How does a small binder grip a surface where greasy and charged side chains lie side by side? The target, a PH domain-containing protein from Actinomycetes, poses this problem at a mostly helical site that mixes tryptophan, methionine and leucine with acids, amides and arginine.

Target sequence: MADIPEEAIDNWISAVANLHDYATRDPADARAADEAVAMLWSGYGYQDAPMQVLRMFCQAIEAGYATALRDVREGRYDAEIQTWRPDLGTF

Starting 77-residue minibinder: SSELEERKEETIQDANYHLGKYMIFSGNPEIKKLLLELMEVIKELENNLPTVTEEELDEIERRIEEIVEELEERAAQ

Computed backbone of the complex, before any changes:
């Protein structure tokens, strides 16, 4: 197995944390993302990793979720969403 | 029986819910400690799942509630 230097791990932690801070800057998006991760984890429940890895995993999921909410709100991918998920346009 | 088994599953899901909800704050040492305690409670329940009694499950649920209350307090700071 290859050893990964501790400095590289710290850099990854910082990069993910910065990405997360940016993605969740709107408090409503942050709250929604927190709930989404909590619900996903209630069904998934994975714990067999170092705490810093679990934290980064949750931060990445939140960043993706919060970004998706913003993109929908701003209409950024409306045409693509209509193609990917036409069922979302039938409410 | 099946009611007790449902409670066991719901207890694990509830604990995992809170683990996921507060994981992003684990850079805070006090929150990290609480999350580690929560992870240990979940492991204890899972390792003893077939034999956990209703009384033992009541105590486990109480321990989880205490951890969650502290998590909520620390996360609000």
């Amino acid at each position: 197995m290859a050893d990964i230097p501790e400095e590289a791990i710290d850099n990854w932690i910082s990069a993910v944390a910065n990405l997360h801070d940016y993605a969740t800057r709107d408090p409503a998006d942050a709250r929604a993302a927190d709930e989404a991760v909590a619900m996903l984890w209630s069904g998934y429940g994975y714990q067999d990793a170092p705490m810093q890895v679990l934290r980064m995993f949750c931060q990445a999921i939140e960043a993706g979720y919060a970004t998706a909410l913003r993109d929908v709100r701003e209409g950024r991918y409306d045409a693509e969403i209509q193609t990917w998920r036409p069922d979302l346009g039938t409410f | 029986s099946s009611e007790l088994e449902e409670r066991k599953e719901e207890t694990i899901q509830d604990a995992n819910y809170h683990l996921g909800k507060y994981m992003i704050f684990s850079g805070n040492p006090e929150i990290k400690k609480l999350l580690l305690e929560l992870m240990e409670v979940i492991k204890e329940l899972e390792n003893n799942l077939p034999t956990v009694t209703e009384e033992e499950l009541d105590e486990i649920e109480r321990r989880i509630e205490e951890i969650v209350e502290e998590l909520e307090e620390r996360a609000a700071q």

All structures and binding outcomes here are computed, and none has been measured. Edits are always to the binder, and each candidate is built from, and compared with, the best design so far.

## Candidate 1

In the binder's first helix, Asn16 and Leu19 touch target Trp41 and Gln47, while loop residue Ser26 meets target Met51. Is binding lower or higher after N16I, L19I and S26Q?

Prediction: Much lower. Gln26 gains a hydrogen bond to the target backbone, but Ile16 cannot keep asparagine's bond to Gln47, and Ile19 only grazes the target. These losses probably outweigh the gain.

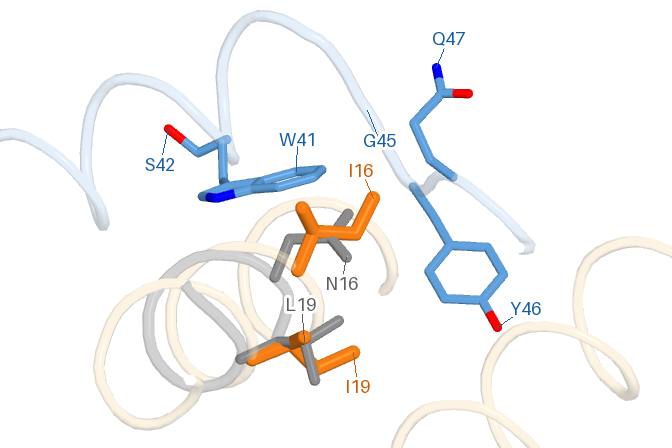
N16I and L19I near target Trp41 and Gln47, with old side chains gray, new ones orange and target residues blue. Dashes in these pictures mark polar contacts in a single prediction; some don't hold up in repeat predictions, and the text doesn't count them.

## Candidate 2

Lys21 rests on target Ala38, and Met39, in the binder's second helix, on target Gln47. Would K21L and M39Q disrupt binding?

Prediction: No, they enhance it, and both are carried forward. Leu21 covers target Asp34 and Ala38, whereas Gln39 makes only glancing contact. Leucine may suit alanine's methyl group better than lysine does, though neither edit is tested alone.

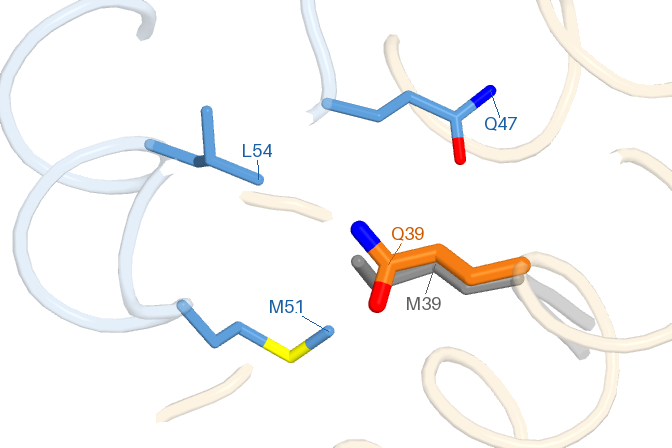
M39Q beside target Gln47, Met51 and Leu54.

## Candidate 3

Leu19 touches target Gln47, Ser26 touches target Met51, and Met23 lies across target Met51, Leu54, Arg55 and Cys58. Following L19F, M23I and S26A, how does binding compare?

Prediction: It is comparable, and the edits are not kept. Phe19 additionally reaches target Trp41, Met51 and Leu54, Ile23 retains methionine's partners, and Ala26 loosens its contact. The broader coverage brings no evident net benefit.

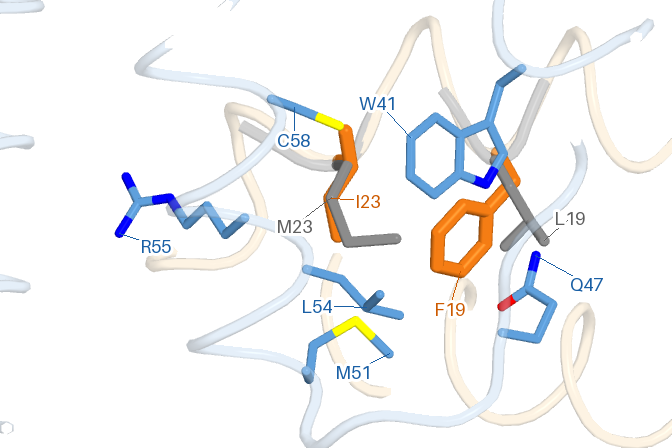
M23I and L19F against target Trp41, Met51, Leu54 and Cys58.

## Candidate 4

Tyr17 hydrogen-bonds to target Glu35 and lies over target Ala38, Met39 and Ser42. Leu21 covers target Asp34 and Ala38. Should Y17N with L21E count as a gain-of-binding variant?

Prediction: No, it loses heavily, and no reliable bound arrangement emerges. Asparagine probably cannot replace the ring's surface, and glutamate would bring negative charge close to the target's acids.

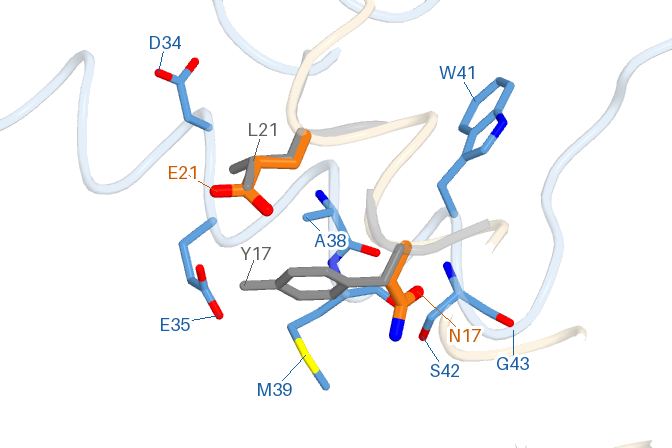
Y17N and L21E, laid onto the earlier design's pose, near target Asp34, Glu35 and Ala38.

## Candidate 5

Leu19 meets target Gln47 and Ser26 meets target Met51, while binder Val52 has no lasting target contact. Is binding lower or higher after L19F, S26A and V52T?

Prediction: Lower. Phe19 again spreads over the target's hydrophobic residues, Ala26 touches target Arg55, and Thr52 stays off the interface. The contacts do not explain the decline.

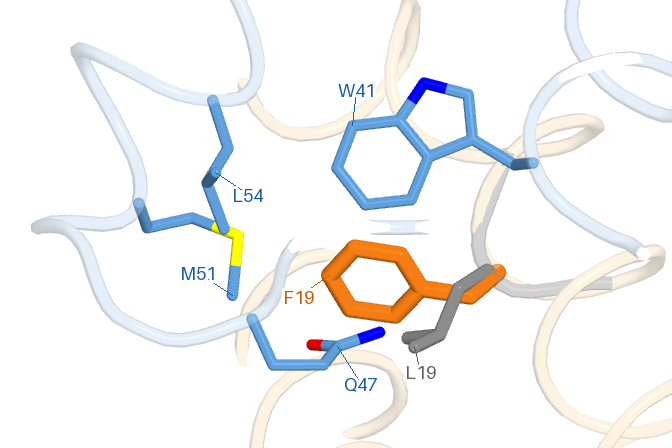
L19F among target Trp41, Gln47, Met51 and Leu54.

## Candidate 6

In the binder's loop, Ile24 touches target Cys58, Gln59 and Glu62, and its backbone bonds to target Arg55. Phe25 grazes target Asp34, and Ser26 meets target Met51. Would I24A, F25K and S26A disrupt binding?

Prediction: No, binding improves, and all three are kept. The Ala24 backbone hydrogen-bonds to Gln59, Lys25 forms a salt bridge with Asp34, and Ala26 contacts Met51 and Arg55. Trading an underused ring for a complementary charge plausibly helps, but the credit cannot be divided.

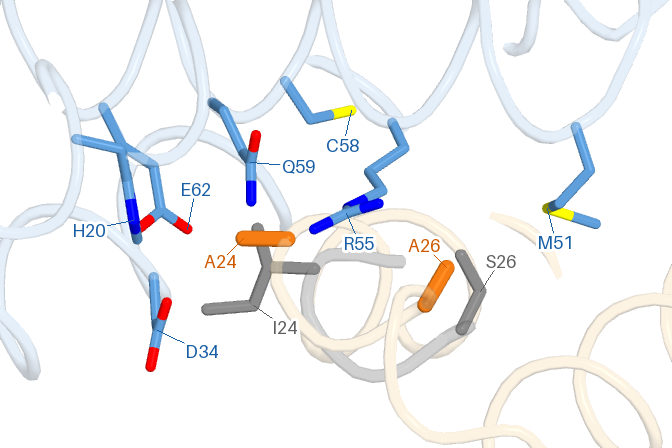
I24A and S26A near target Met51, Arg55 and Gln59.

## Candidate 7

Ala24 bonds through its backbone to target Gln59, and Leu36 leans on target Met51. How does the binder fare following A24H and L36N?

Prediction: It binds worse. His24 adds a hydrogen bond to target Glu62, but Asn36 scarcely reaches Met51, and binder Lys25 loses its salt bridge. The new bond seems unable to repay the lost hydrophobic cover and charge pairing.

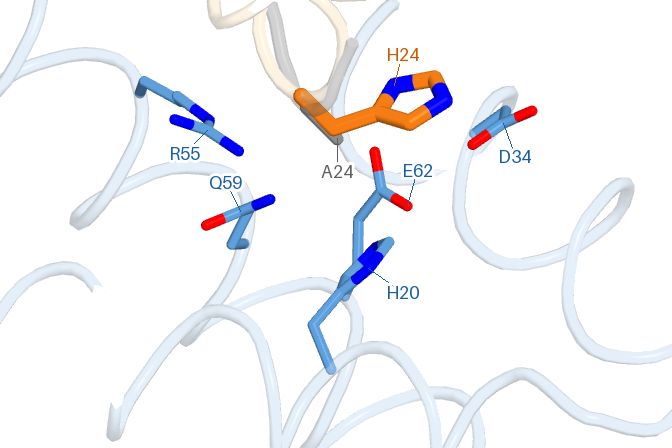
A24H beside target His20, Gln59 and Glu62.

## Candidate 8

Lys25 pairs with target Asp34, while Ala26 and Lys32 both touch target Met51. Do K25E, A26R and K32L make a gain-of-binding variant?

Prediction: No, the loss is large. Glu25 bonds through its backbone to target Arg55, Arg26 turns to target Ala17 and Asp21, and Leu32 makes little contact. Reversing the charge that faced Asp34 may help displace the loop.

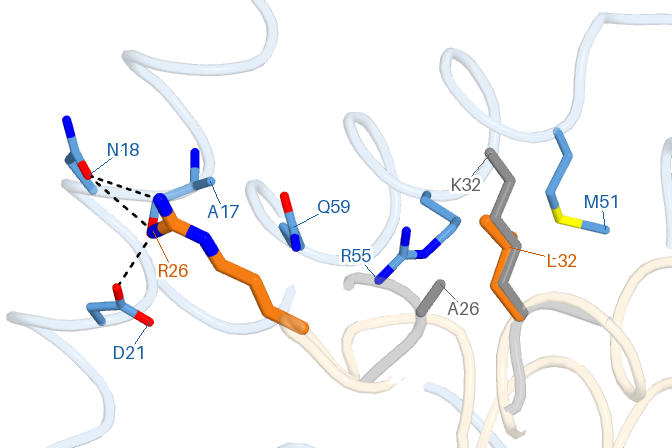
A26R and K32L, with the old binder laid onto the new pose, near target Ala17, Asp21 and Met51.

## Candidate 9

Tyr17 bonds to target Glu35, Leu21 covers target Asp34 and Ala38, and Ile42 touches target Gln47. Is binding lower or higher after Y17E, L21F and I42R?

Prediction: Far lower. Glu17 retains only Ala38 as a partner, although Phe21 adds Glu35 and Arg42 shifts to target Tyr46. Replacing a hydrogen-bonding ring with an acid beside an acidic patch is a likely cause.

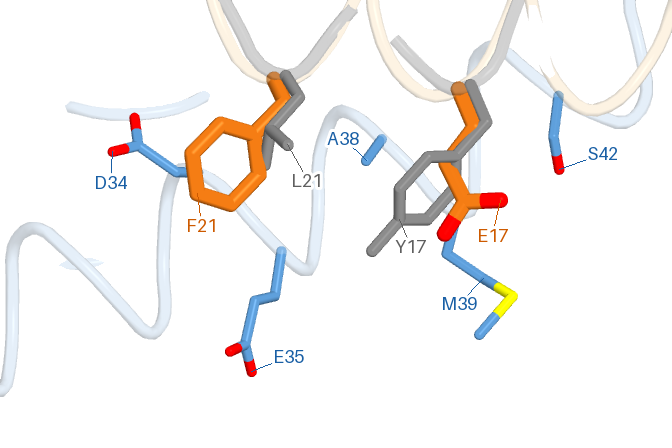
Y17E and L21F facing target Asp34, Glu35 and Ala38.

## Candidate 10

Tyr17 spans the target helix from Glu35 to Ser42, Gly20 skims the same helix, and Leu35 touches target Met51. Would Y17W, G20S and L35Q disrupt binding?

Prediction: Yes, severely, leaving no trustworthy model of the complex. Tryptophan lacks tyrosine's hydroxyl, serine may crowd a close approach between helices, and glutamine makes a greasy contact polar. Any of these could contribute.

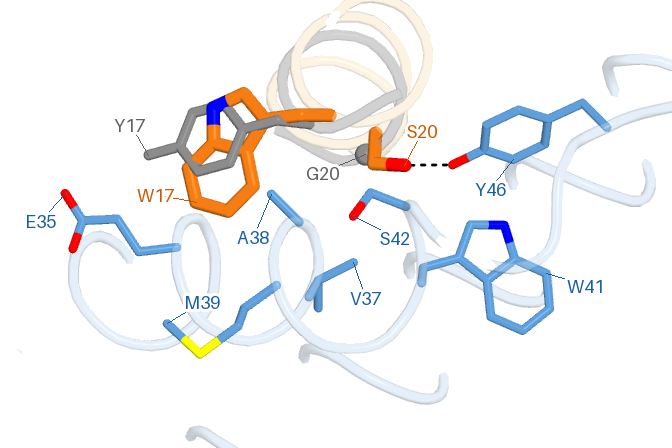
Y17W and G20S near target Glu35, Val37, Ala38 and Trp41.

## Candidate 11

Tyr17 hydrogen-bonds to target Glu35, and the Ala24 backbone to target Gln59. Following Y17R and A24L, how does this candidate compare with the best design so far?

Prediction: It binds far worse and cannot be placed with confidence. Arginine could in principle pair with Glu35, so perhaps the ring's shape matters more than charge, though Leu24 may share the blame.

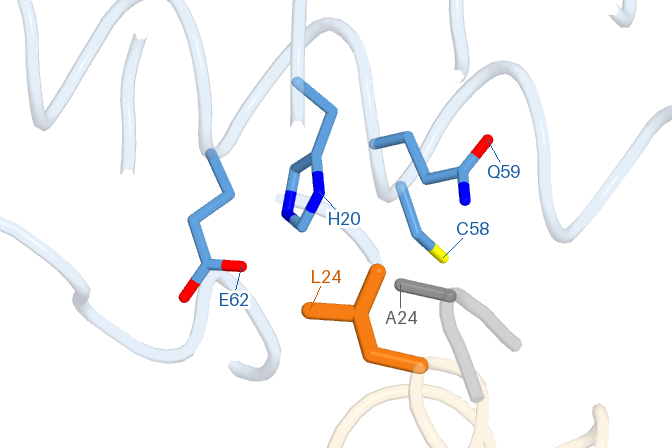
A24L near target His20, Cys58, Gln59 and Glu62.

## Candidate 12

Leu21 sits on target Asp34 and Ala38, Met23 covers the patch around target Leu54, and Ala24 bonds to target Gln59. Should L21I, M23A and A24V be considered a gain for binding?

Prediction: No, binding falls sharply, and the docking becomes uncertain. Ala23 would probably leave hydrophobic surface uncovered, while the beta-branched Ile21 and Val24 may constrain the backbone.

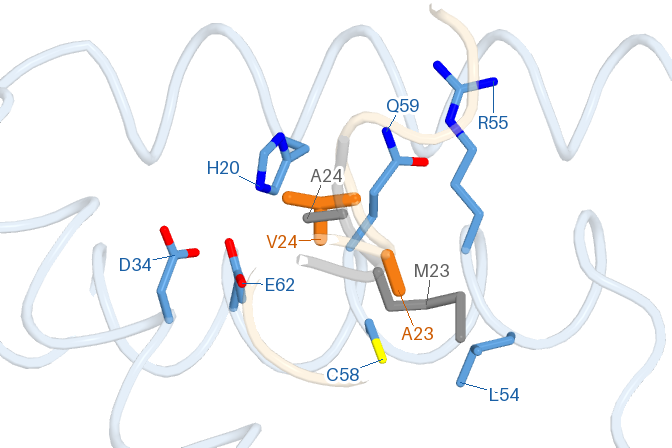
A24V and M23A near target Leu54, Arg55, Cys58 and Gln59.

## Candidate 13

Leu19 lies against target Trp41 and Gln47, and Ala24 holds target Gln59 through its backbone. Is binding lower or higher after L19R and A24S?

Prediction: Lower. Ser24 keeps that bond and adds one to target Glu62, but Arg19 trades its packing for a bond to the backbone of target Tyr46. Nonpolar contact at binder position 19 appears worth more than these additions.

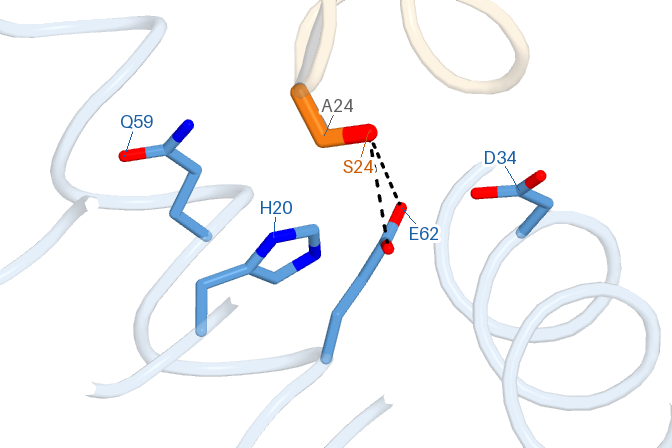
A24S beside target Gln59 and Glu62.

## Candidate 14

Leu19 contacts target Trp41 and Gln47, Met23 stretches from target Met51 to Cys58, and Lys32 touches Met51. Would L19F, M23I and K32A disrupt binding?

Prediction: No, they strengthen it and are carried forward. Phe19 adds target Met51 and Leu54, Ile23 holds target Leu54, Arg55 and Cys58, and Ala32 largely withdraws. Binder Ala26 and Gln39 gain hydrogen bonds to target Gln52 and Gln47, respectively. L19F and M23I brought no gain in candidate 3, so K32A or the remodelled loop may make the difference.

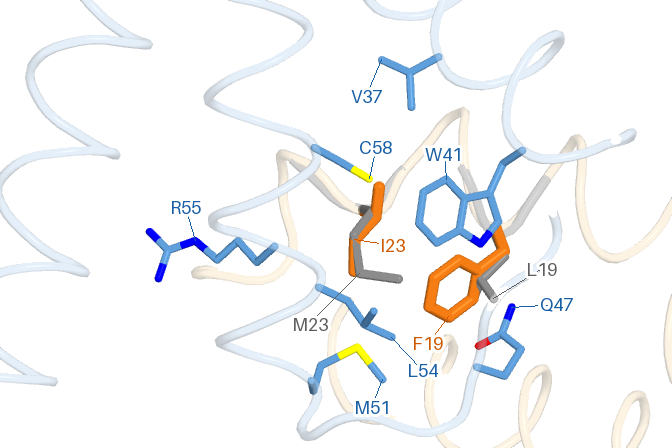
M23I and L19F against target Trp41, Met51, Leu54 and Arg55.

## Candidate 15

Gln13 brushes target Ser42, Ala24 bonds to target Gln59, and Gly27 skims target Arg55. How does binding compare following Q13F, A24Y and G27E?

Prediction: It is far worse, with no dependable pose to inspect. Larger side chains may crowd the binder's loop, and losing glycine could hinder its turn.

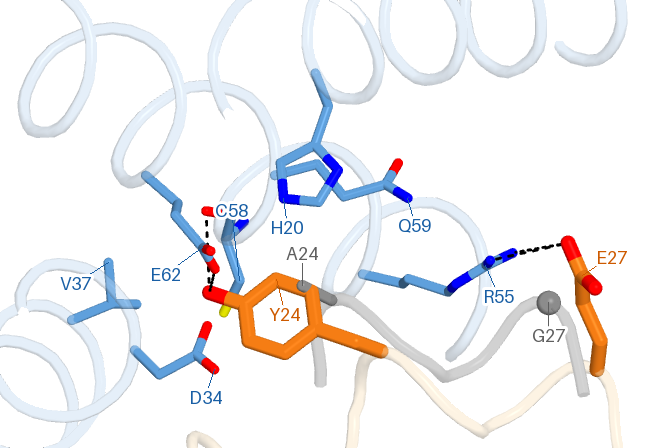
A24Y and G27E near target Arg55, Gln59 and Glu62.

## Candidate 16

Phe19 covers target Trp41, Gln47, Met51 and Leu54, while Ala26 engages target Gln52 and Arg55. Is F19R with A26D a gain-of-binding variant?

Prediction: No, it loses greatly, and no convincing complex forms. Aspartate might have paired with Arg55, but putting arginine's charge into the hydrophobic patch is probably costly.

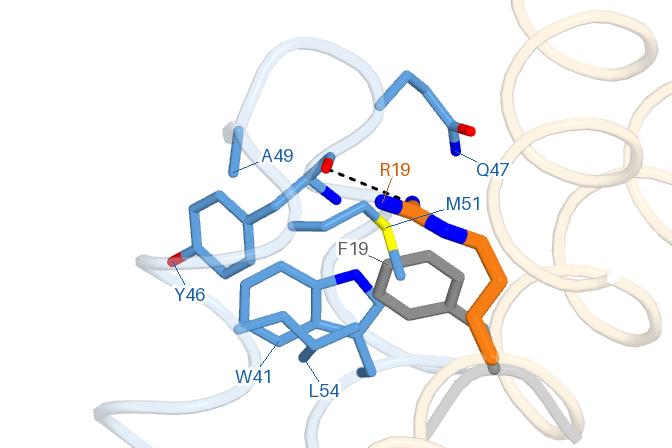
F19R among target Trp41, Gln47, Met51 and Leu54.

## What this target wants

Candidate 14 is the best design overall, predicted to bind far better than the start. It carries L19F, K21L, M23I, I24A, F25K, S26A, K32A and M39Q.

Final sequence: SSELEERKEETIQDANYHFGLYIAKAGNPEIAKLLLELQEVIKELENNLPTVTEEELDEIERRIEEIVEELEERAAQ

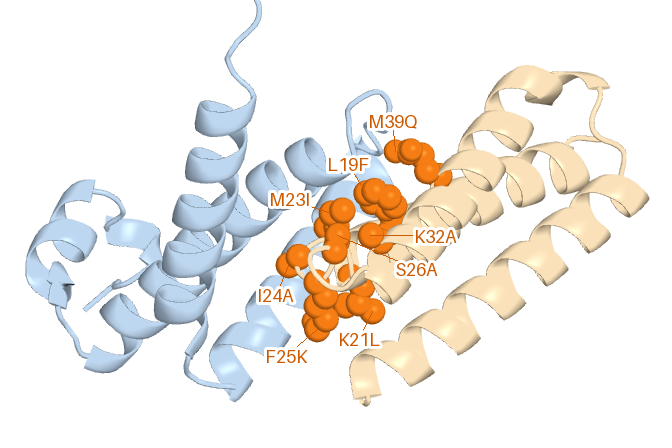
The final complex, with the target pale blue, the binder pale orange and side chains that differ from the start as orange spheres.

The predictions favor a hydrophobic centre. Binder Phe19 and Ile23 together cover target Trp41, Met51, Leu54 and Cys58, supported by binder Leu35 and Leu36 against Met51. Nearby, binder Tyr17 offers a ring for packing and a hydroxyl for target Glu35, while Leu21 covers target Ala38.

Around this centre they favor matched polar groups. Binder Lys25 pairs with target Asp34, and binder Asn16, Gln39 and Lys43 hydrogen-bond to target Gln47. Small alanines at binder positions 24 and 26 offer their backbones to target Gln59 and Gln52.

Because the edits came in groups, individual preferences remain inferences. Still, the predictions argue against replacing binder Tyr17, charging position 19, placing acids near target Asp34 and Glu35, enlarging binder Ala24, trimming position 23 to alanine, or making binder Leu35 or Leu36 polar.